# Substitutions in a minibinder against a Perkinsus olseni ubiquitin-like domain-containing protein

Target sequence: MSRISLRNVPALGNGTIKVTIRSESAFDIEATWIPSTGKKGSGSETDVPYKYDASSGDVTVIDTHKLKDLIKQIGAPIGADKLALLKYDGKTLHAVDLFNYPLTAC

Starting minibinder: QPPLGPGESFEMSFTYDDEGASPEQEKILRRLEELVREAEKGDKSYRKDVAEVIFLVAIALAPGNPEAALALIDAALERN

The two are predicted to dock like this:
């Protein structure tokens, strides 16, 4: 039986992402990433522009420059494209490109 | 779908957990260690790609999607 632990793999860590709807076309976002080794980071951006398609539930960020800035602030090893498509089902927002990870209402 | 209401907030959090790995998780961990070893031999671009893969694997494992995690690791090993 292997005794290998995820804590022995560099760049694993803990994270949070919070999205707050401001209007029909803008949201605020804040995030943290605390890698198992290295510096923790936190960041936020206001008035991230989005488009909402009520028929599909798609929440799309076309102009991703604030998401790129957010990723840089938290130091996460992903592209902003991983946050640019969310899907709303009437209750929960899902990060589509993060394996439909649920963002639950808070 | 209903409209998104102003003032509504939505949050995710993910925490990797190394308590008692299942047999499926042990397979994934062994492949991930292999990927890390290959990344140490690679150039800066490959090491950056592997860091992204490790991040995505942690997220994939949180909702219990080991197939997605293994697919990411295997694809990264093939690119080396």
């Amino acid at each position: 039986m292997s005794r290998i632990s995820l804590r022995n793999v560099p760049a694993l860590g803990n994270g949070t992402i919070k999205v707050t709807i401001r209007s029909e076309s803008a949201f605020d976002i804040e995030a943290t990433w605390i890698p198992s080794t290295g510096k923790k980071g936190s960041g936020s951006e206001t008035d991230v522009p989005y488009k909402y398609d009520a028929s599909s539930g798609d929440v799309t960020v076309i102009d991703t420059h604030k998401l790129k800035d957010l990723i840089k602030q938290i130091g996460a090893p992903i592209g902003a494209d991983k946050l640019a498509l969310l899907k709303y089902d009437g209750k929960t927002l899902h990060a589509v490109d993060l394996f439909n990870y649920p963002l639950t209402a808070c | 779908q209903p409209p998104l209401g102003p003032g509504e907030s939505f949050e995710m959090s993910f925490t990797y957990d190394d308590e008692g790995a299942s047999p499926e998780q042990e397979k994934i961990l062994r492949r991930l260690e292999e990927l890390v070893r290959e990344a140490e031999k690679g150039d800066k671009s490959y090491r950056k790609d592997v860091a992204e893969v490790i991040f995505l694997v942690a997220i994939a494992l949180a909702p219990g999607n080991p197939e997605a995690a293994l697919a990411l690791i295997d694809a990264a090993l093939e690119r080396n």

All structures and binding outcomes here are predictions from modelled interfaces, not measurements.

## P6D

With P6D, predicted binding held about steady. The binder's loop residue Pro6 only grazed target Ile21, Arg22 and Ser23, and Asp6 did the same while also brushing Glu24. Neither side chain seemed engaged enough to matter, and the starting design remained the running best.

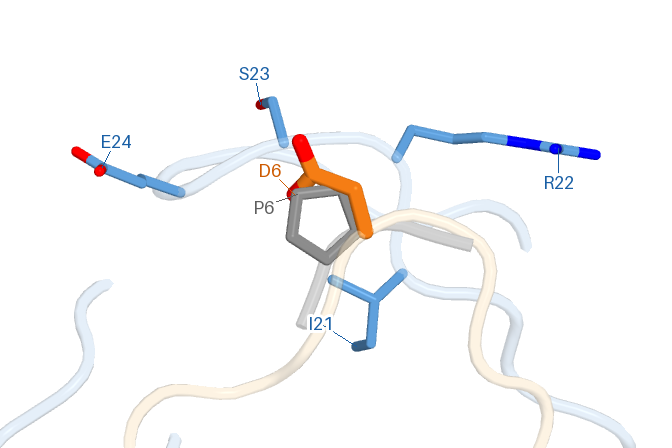
P6D beside target Ile21, Arg22, Ser23 and Glu24, with the old side chain gray, the new one orange and target residues blue. These views use one predicted model apiece and draw its polar contacts as dashes; the description keeps to bonds found in a majority of the models.

## E26Y/E52Y

The predicted effect of E26Y/E52Y on binding was severely detrimental. Binder Glu26, in helix 1, had hardly met the target, whereas Glu52, in helix 2, had packed against target Ile78 and formed a salt bridge with Lys82. The variant could not be placed reliably on the target, so neither tyrosine could be singled out as the cause.

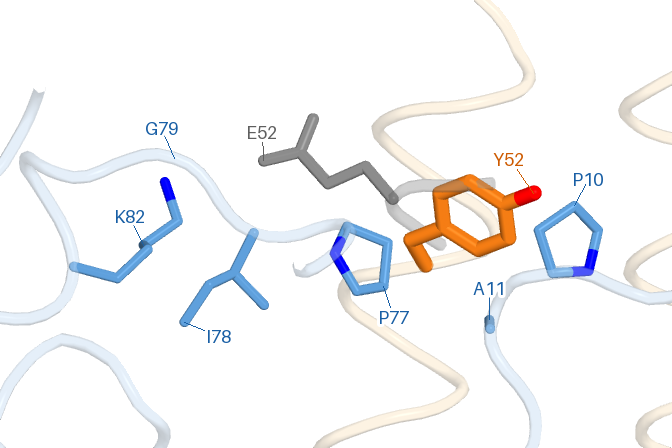
E52Y near target Pro10, Ala11, Pro77, Ile78, Gly79 and Lys82.

## E52M

E52M seemed to leave predicted affinity intact. Methionine gave up the contacts with target Ile78 and Lys82 and lay against Pro77 instead. The salt bridge therefore looked dispensable, and its loss alone was unlikely to explain the previous result. The running best was unchanged.

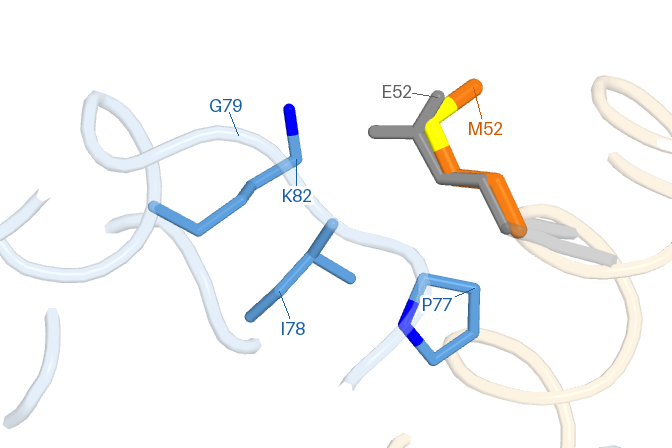
E52M with target Pro77, Ile78, Gly79 and Lys82.

## F14W

Once F14W was introduced, the design became a tighter binder in the model. Phe14, on the binder's strand, had hydrogen-bonded backbone to backbone with target Gly15 and packed against Asn14, Gly15, Trp33 and Tyr101. Tryptophan kept all but the Tyr101 contact and also reached target Thr16 and Ile17. Its larger ring probably filled this site more completely. This variant became the running best.

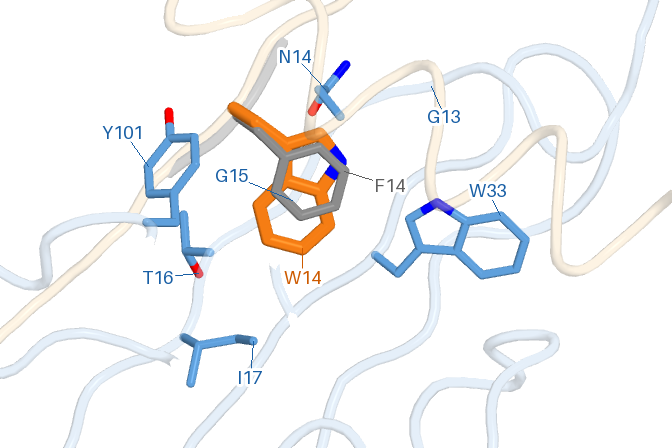
F14W among target Gly13 to Ile17, Trp33 and Tyr101.

## S9A

For S9A, predicted binding held. On the binder's strand, Ser9 had hydrogen-bonded to target Thr20. Alanine packed against that threonine instead and kept the backbone bond to target Cys106, apparently an even trade. The substitution was not carried forward here.

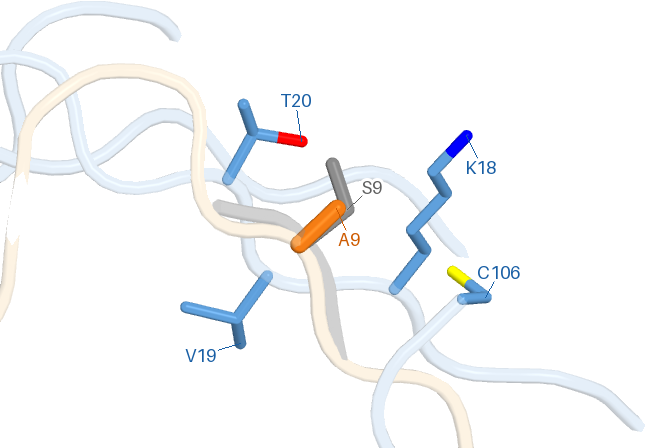
S9A beside target Lys18, Val19, Thr20 and Cys106.

## R37T

R37T was tried, and binding stayed about level in the model. Neither arginine nor threonine at this position in binder helix 1 made lasting contact with the target, which fit the neutral result. Arg37 was retained.

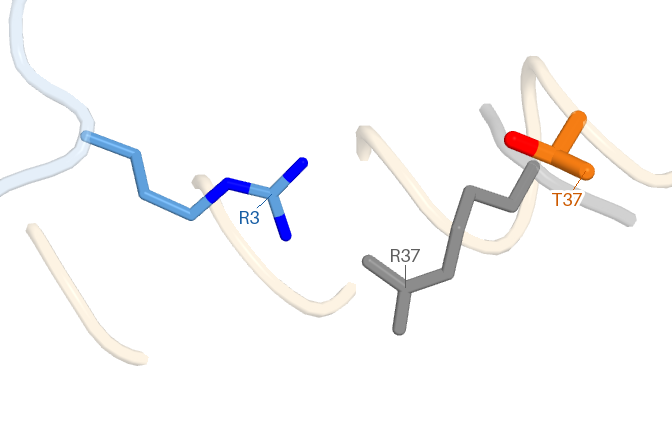
R37T near target Arg3.

## F10R/V50A

The computed effect of F10R/V50A on binding was favorable. Phe10, on the binder's strand, had rested against target Tyr88, Leu93, Leu103, Thr104 and Ala105. Arginine kept the Leu93, Leu103 and Thr104 contacts and the backbone pairing with Val19, and added a hydrogen bond to the backbone of target Lys91. Its long stem can cover nonpolar surface while its tip donates hydrogen bonds.

Position 50, in binder helix 2, had no stable target contact as valine or alanine. Arg10 was thus the likelier contributor, although the pair was not separated. Both entered the running best.

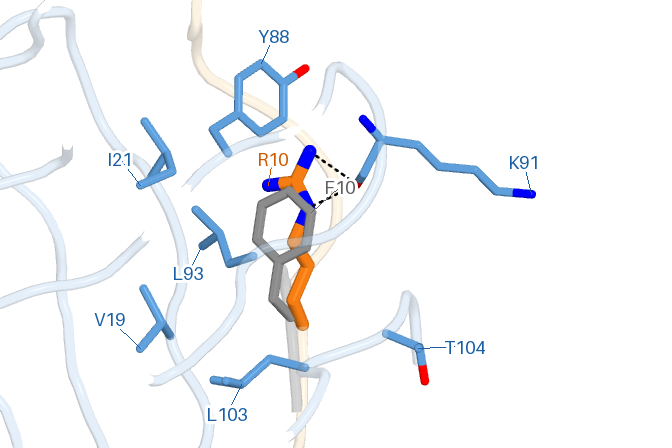
F10R with target Val19, Ile21, Tyr88, Lys91, Leu93, Leu103 and Thr104.

## M12F

M12F appeared to diminish predicted affinity sharply. Met12, on the binder's strand, paired with the backbone of target Ile17 and nestled among Ile17, Leu98, Tyr101 and Leu103. Phenylalanine had the same partners, so these contacts did not explain the loss. A rigid ring may have fitted poorly where flexible methionine could adapt. Met12 stayed.

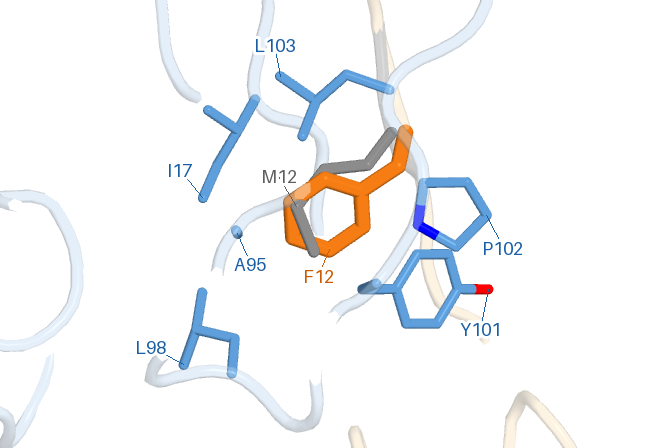
M12F among target Ile17, Ala95, Leu98, Tyr101, Pro102 and Leu103.

## W14T

With W14T in place, the design became a much weaker binder in the model. In the running best, Trp14 lay against target Gly15, Thr16, Ile17, Trp33 and Tyr101. Threonine kept the backbone pairing with Gly15 and added a hydrogen bond there, but packed only against Tyr101. The polar contact apparently could not make up for the lost ring.

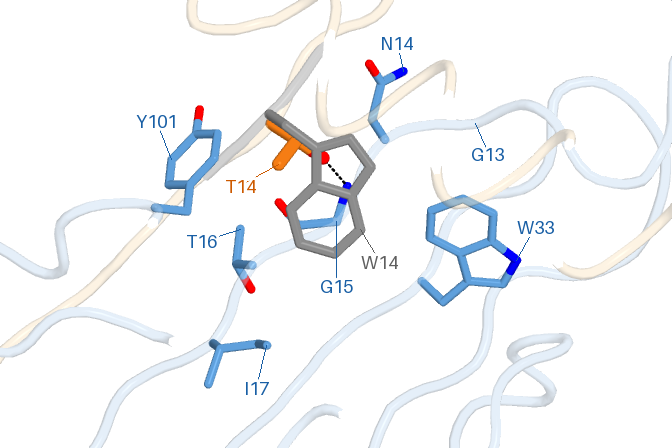
W14T among target Gly13 to Ile17, Trp33 and Tyr101.

## E33R

In the case of E33R, predicted binding worsened. Glu33, in binder helix 1, had packed against target Arg3 and Leu6, while arginine only skimmed Asn8 and Val9. A positive charge may have been repelled by target Arg3, where an acid was complementary. Glu33 was kept.

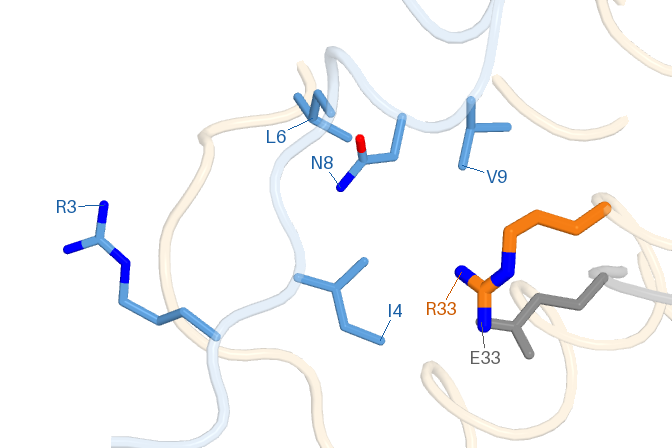
E33R near target Arg3, Ile4, Leu6, Asn8 and Val9.

## W14F

When W14F was tried, modelled binding dropped steeply. Restoring the original phenylalanine preserved the binder's contacts with target Gly15, Trp33 and Tyr101 and regained Asn14, but gave up Thr16 and Ile17. This mirrored the earlier gain and suggested that the site needed the reach of tryptophan, not just an aromatic ring.

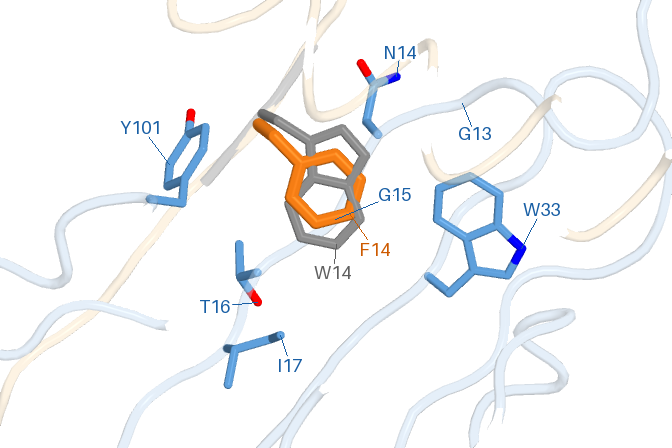
W14F among target Gly13 to Ile17, Trp33 and Tyr101.

## S13H

The effect of S13H on predicted binding was detrimental. At this position on the binder's strand, serine and histidine both touched target Thr16 and bonded through their backbone to Tyr101. Elsewhere, binder Tyr16 lost a hydrogen bond to target Asn14, and binder Glu8 regained backbone pairing with target Ile21. These mixed changes offered no clear explanation, and Ser13 remained.

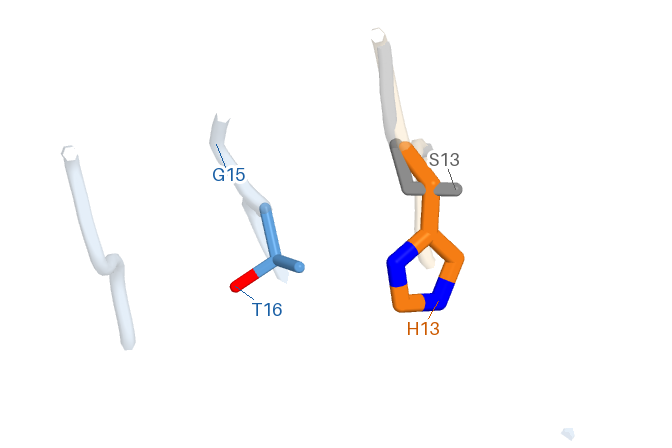
S13H beside target Gly15 and Thr16.

## P63K

P63K seemed to enhance predicted affinity. Pro63, in binder helix 2, had touched only target Tyr101. Lysine kept that contact, extended to Pro102 and hydrogen-bonded to the backbone of Phe99. Its length and terminal amine probably let it use surface that proline could not reach.

The binder's N-terminus also shifted from target Ala54 and Asp89 toward Glu24 and Tyr50, but similar shifts had accompanied weaker variants, making this an unlikely cause. Lys63 joined the running best.

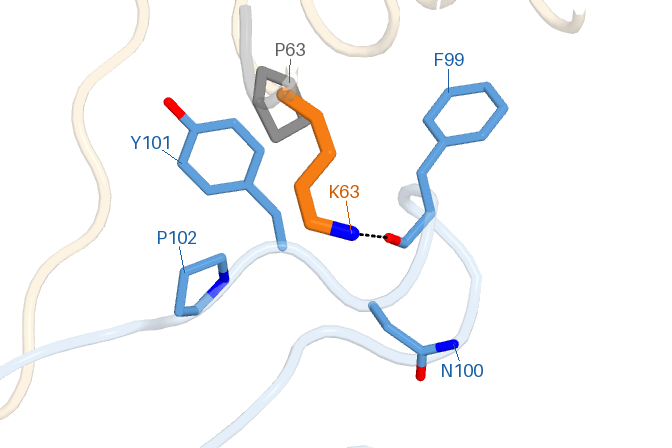
P63K with target Phe99, Asn100, Tyr101 and Pro102.

## S9A

Once S9A was introduced into this newer background, the design became a tighter binder in the model. Alanine lost the hydrogen bond to target Thr20 but still packed against Lys18 and Thr20. Farther away, binder Glu52 gained a hydrogen bond to the backbone of target Gly79.

The local contacts did not account for the gain. Since S9A had been neutral before F10R/V50A and P63K, its value may have depended on those substitutions. It was carried forward.

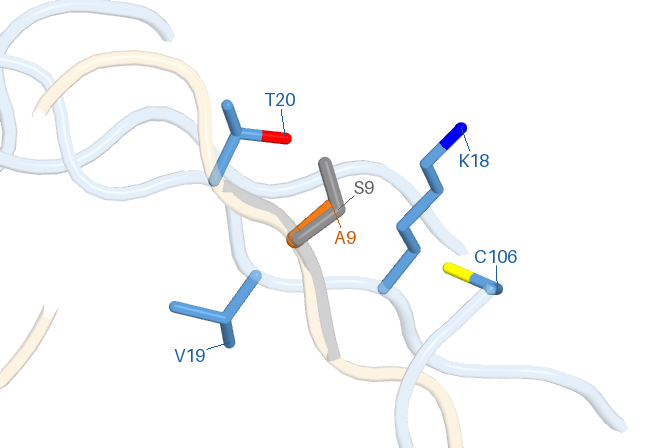
S9A beside target Lys18, Val19, Thr20 and Cys106.

## A60S

For A60S, computed binding stayed about the same. Alanine and serine at this position in binder helix 2 both sat against target Phe99, so a small side chain seemed sufficient. New contacts between binder Asp18 and target Arg3 brought no evident benefit, and Ala60 was kept.

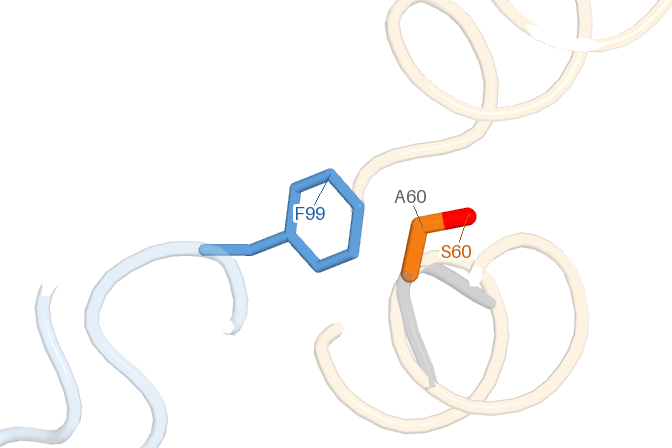
A60S beside target Phe99.

## R10I

R10I was tried, and binding fell in the model. Isoleucine kept the backbone pairing with target Val19 and packed against Val19, Leu93, Leu103 and Thr104, but lost the Ala105 contact and the hydrogen bond to the Lys91 backbone. With binder Ala50 unchanged, this isolated a preference for Arg10, plausibly because of its length and polar tip.

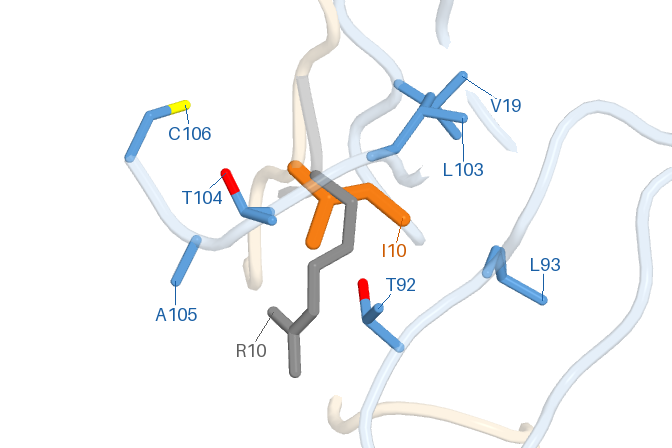
R10I with target Val19, Thr92, Leu93 and Leu103 to Cys106.

## W14H/Y16N

The predicted effect of W14H/Y16N was strongly detrimental. Binder Trp14 had filled the site by target Ile17 and Trp33, while Tyr16, in the following loop, had packed against target Leu6 and Leu12 and paired with the Gly13 backbone. No dependable bound structure emerged for the variant. Shrinking both aromatics probably removed important packing. The earlier results made position 14 a suspect, but the share of Y16N was unknown.

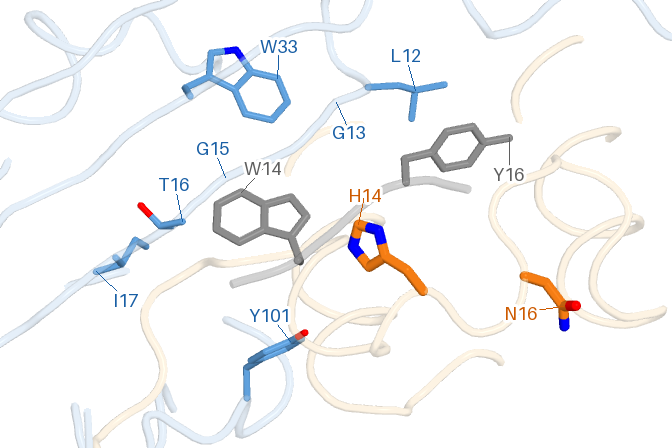
W14H/Y16N laid onto the earlier design's pose, with target Leu12, Gly13, Gly15, Thr16, Ile17, Trp33 and Tyr101.

## E11Y

E11Y appeared to diminish predicted affinity. Like Glu11 on the binder's strand, tyrosine touched target Lys18 and Cys106 and paired with the Thr104 backbone. Removing a negative charge beside Lys18 may have hurt, though no salt bridge had been seen there. Binder Glu33 and Glu52 also lost contacts with the target, so the cause remained uncertain. Glu11 was retained.

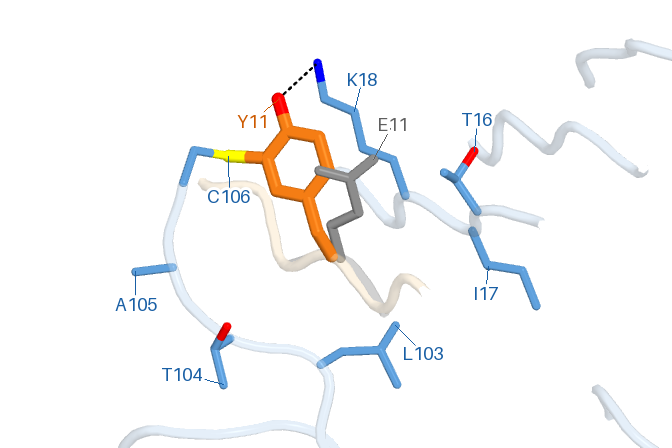
E11Y with target Thr16 to Lys18 and Leu103 to Cys106.

## The overall best design

The best design carried S9A/F10R/F14W/V50A/P63K. It was predicted to bind far better than the starting design, with a confidently modelled interface.

Final sequence: QPPLGPGEAREMSWTYDDEGASPEQEKILRRLEELVREAEKGDKSYRKDAAEVIFLVAIALAKGNPEAALALIDAALERN

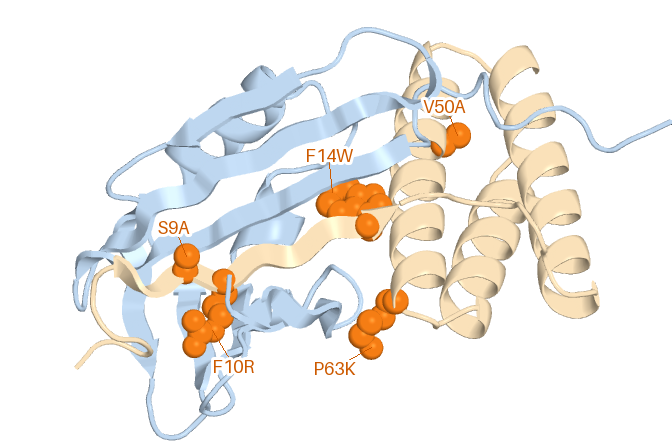
The final complex, with the target pale blue, the binder pale orange and side chains that differ from the start as orange spheres.

## What this target wants from a binder

The predictions favored a binder strand that paired with the target's backbone from Gly15 to Ile21 and at Thr104. Its clearest needs were a large tryptophan at position 14, reaching target Ile17 and Trp33, and a flexible methionine at position 12 among Ile17, Leu98, Tyr101 and Leu103. Arginine was preferred at position 10, crossing target Leu93 and Leu103 to bond with the Lys91 backbone. Small residues suited positions 9 and 13.

The binder's helices supplied a second, largely nonpolar surface. Phe55 met target Trp33 and Ala76 to Ile78, while Leu56, Ile59, Ala68 and Leu72 surrounded target Phe99, although these positions were not varied. Lysine was favored over proline at binder position 63, beside target Phe99, Tyr101 and Pro102. Glutamate was preferred at binder positions 11 and 33, near target Lys18 and Arg3, and in the final model Glu26 and Glu33 both formed salt bridges with Arg3.

The predictions argued against a smaller residue at binder position 14, isoleucine at 10, arginine at 33, the rings tried at 11, 12 and 13, and tyrosines at 26 and 52 together. Positions 6, 37, 52 and 60 each tolerated the single substitution tried there.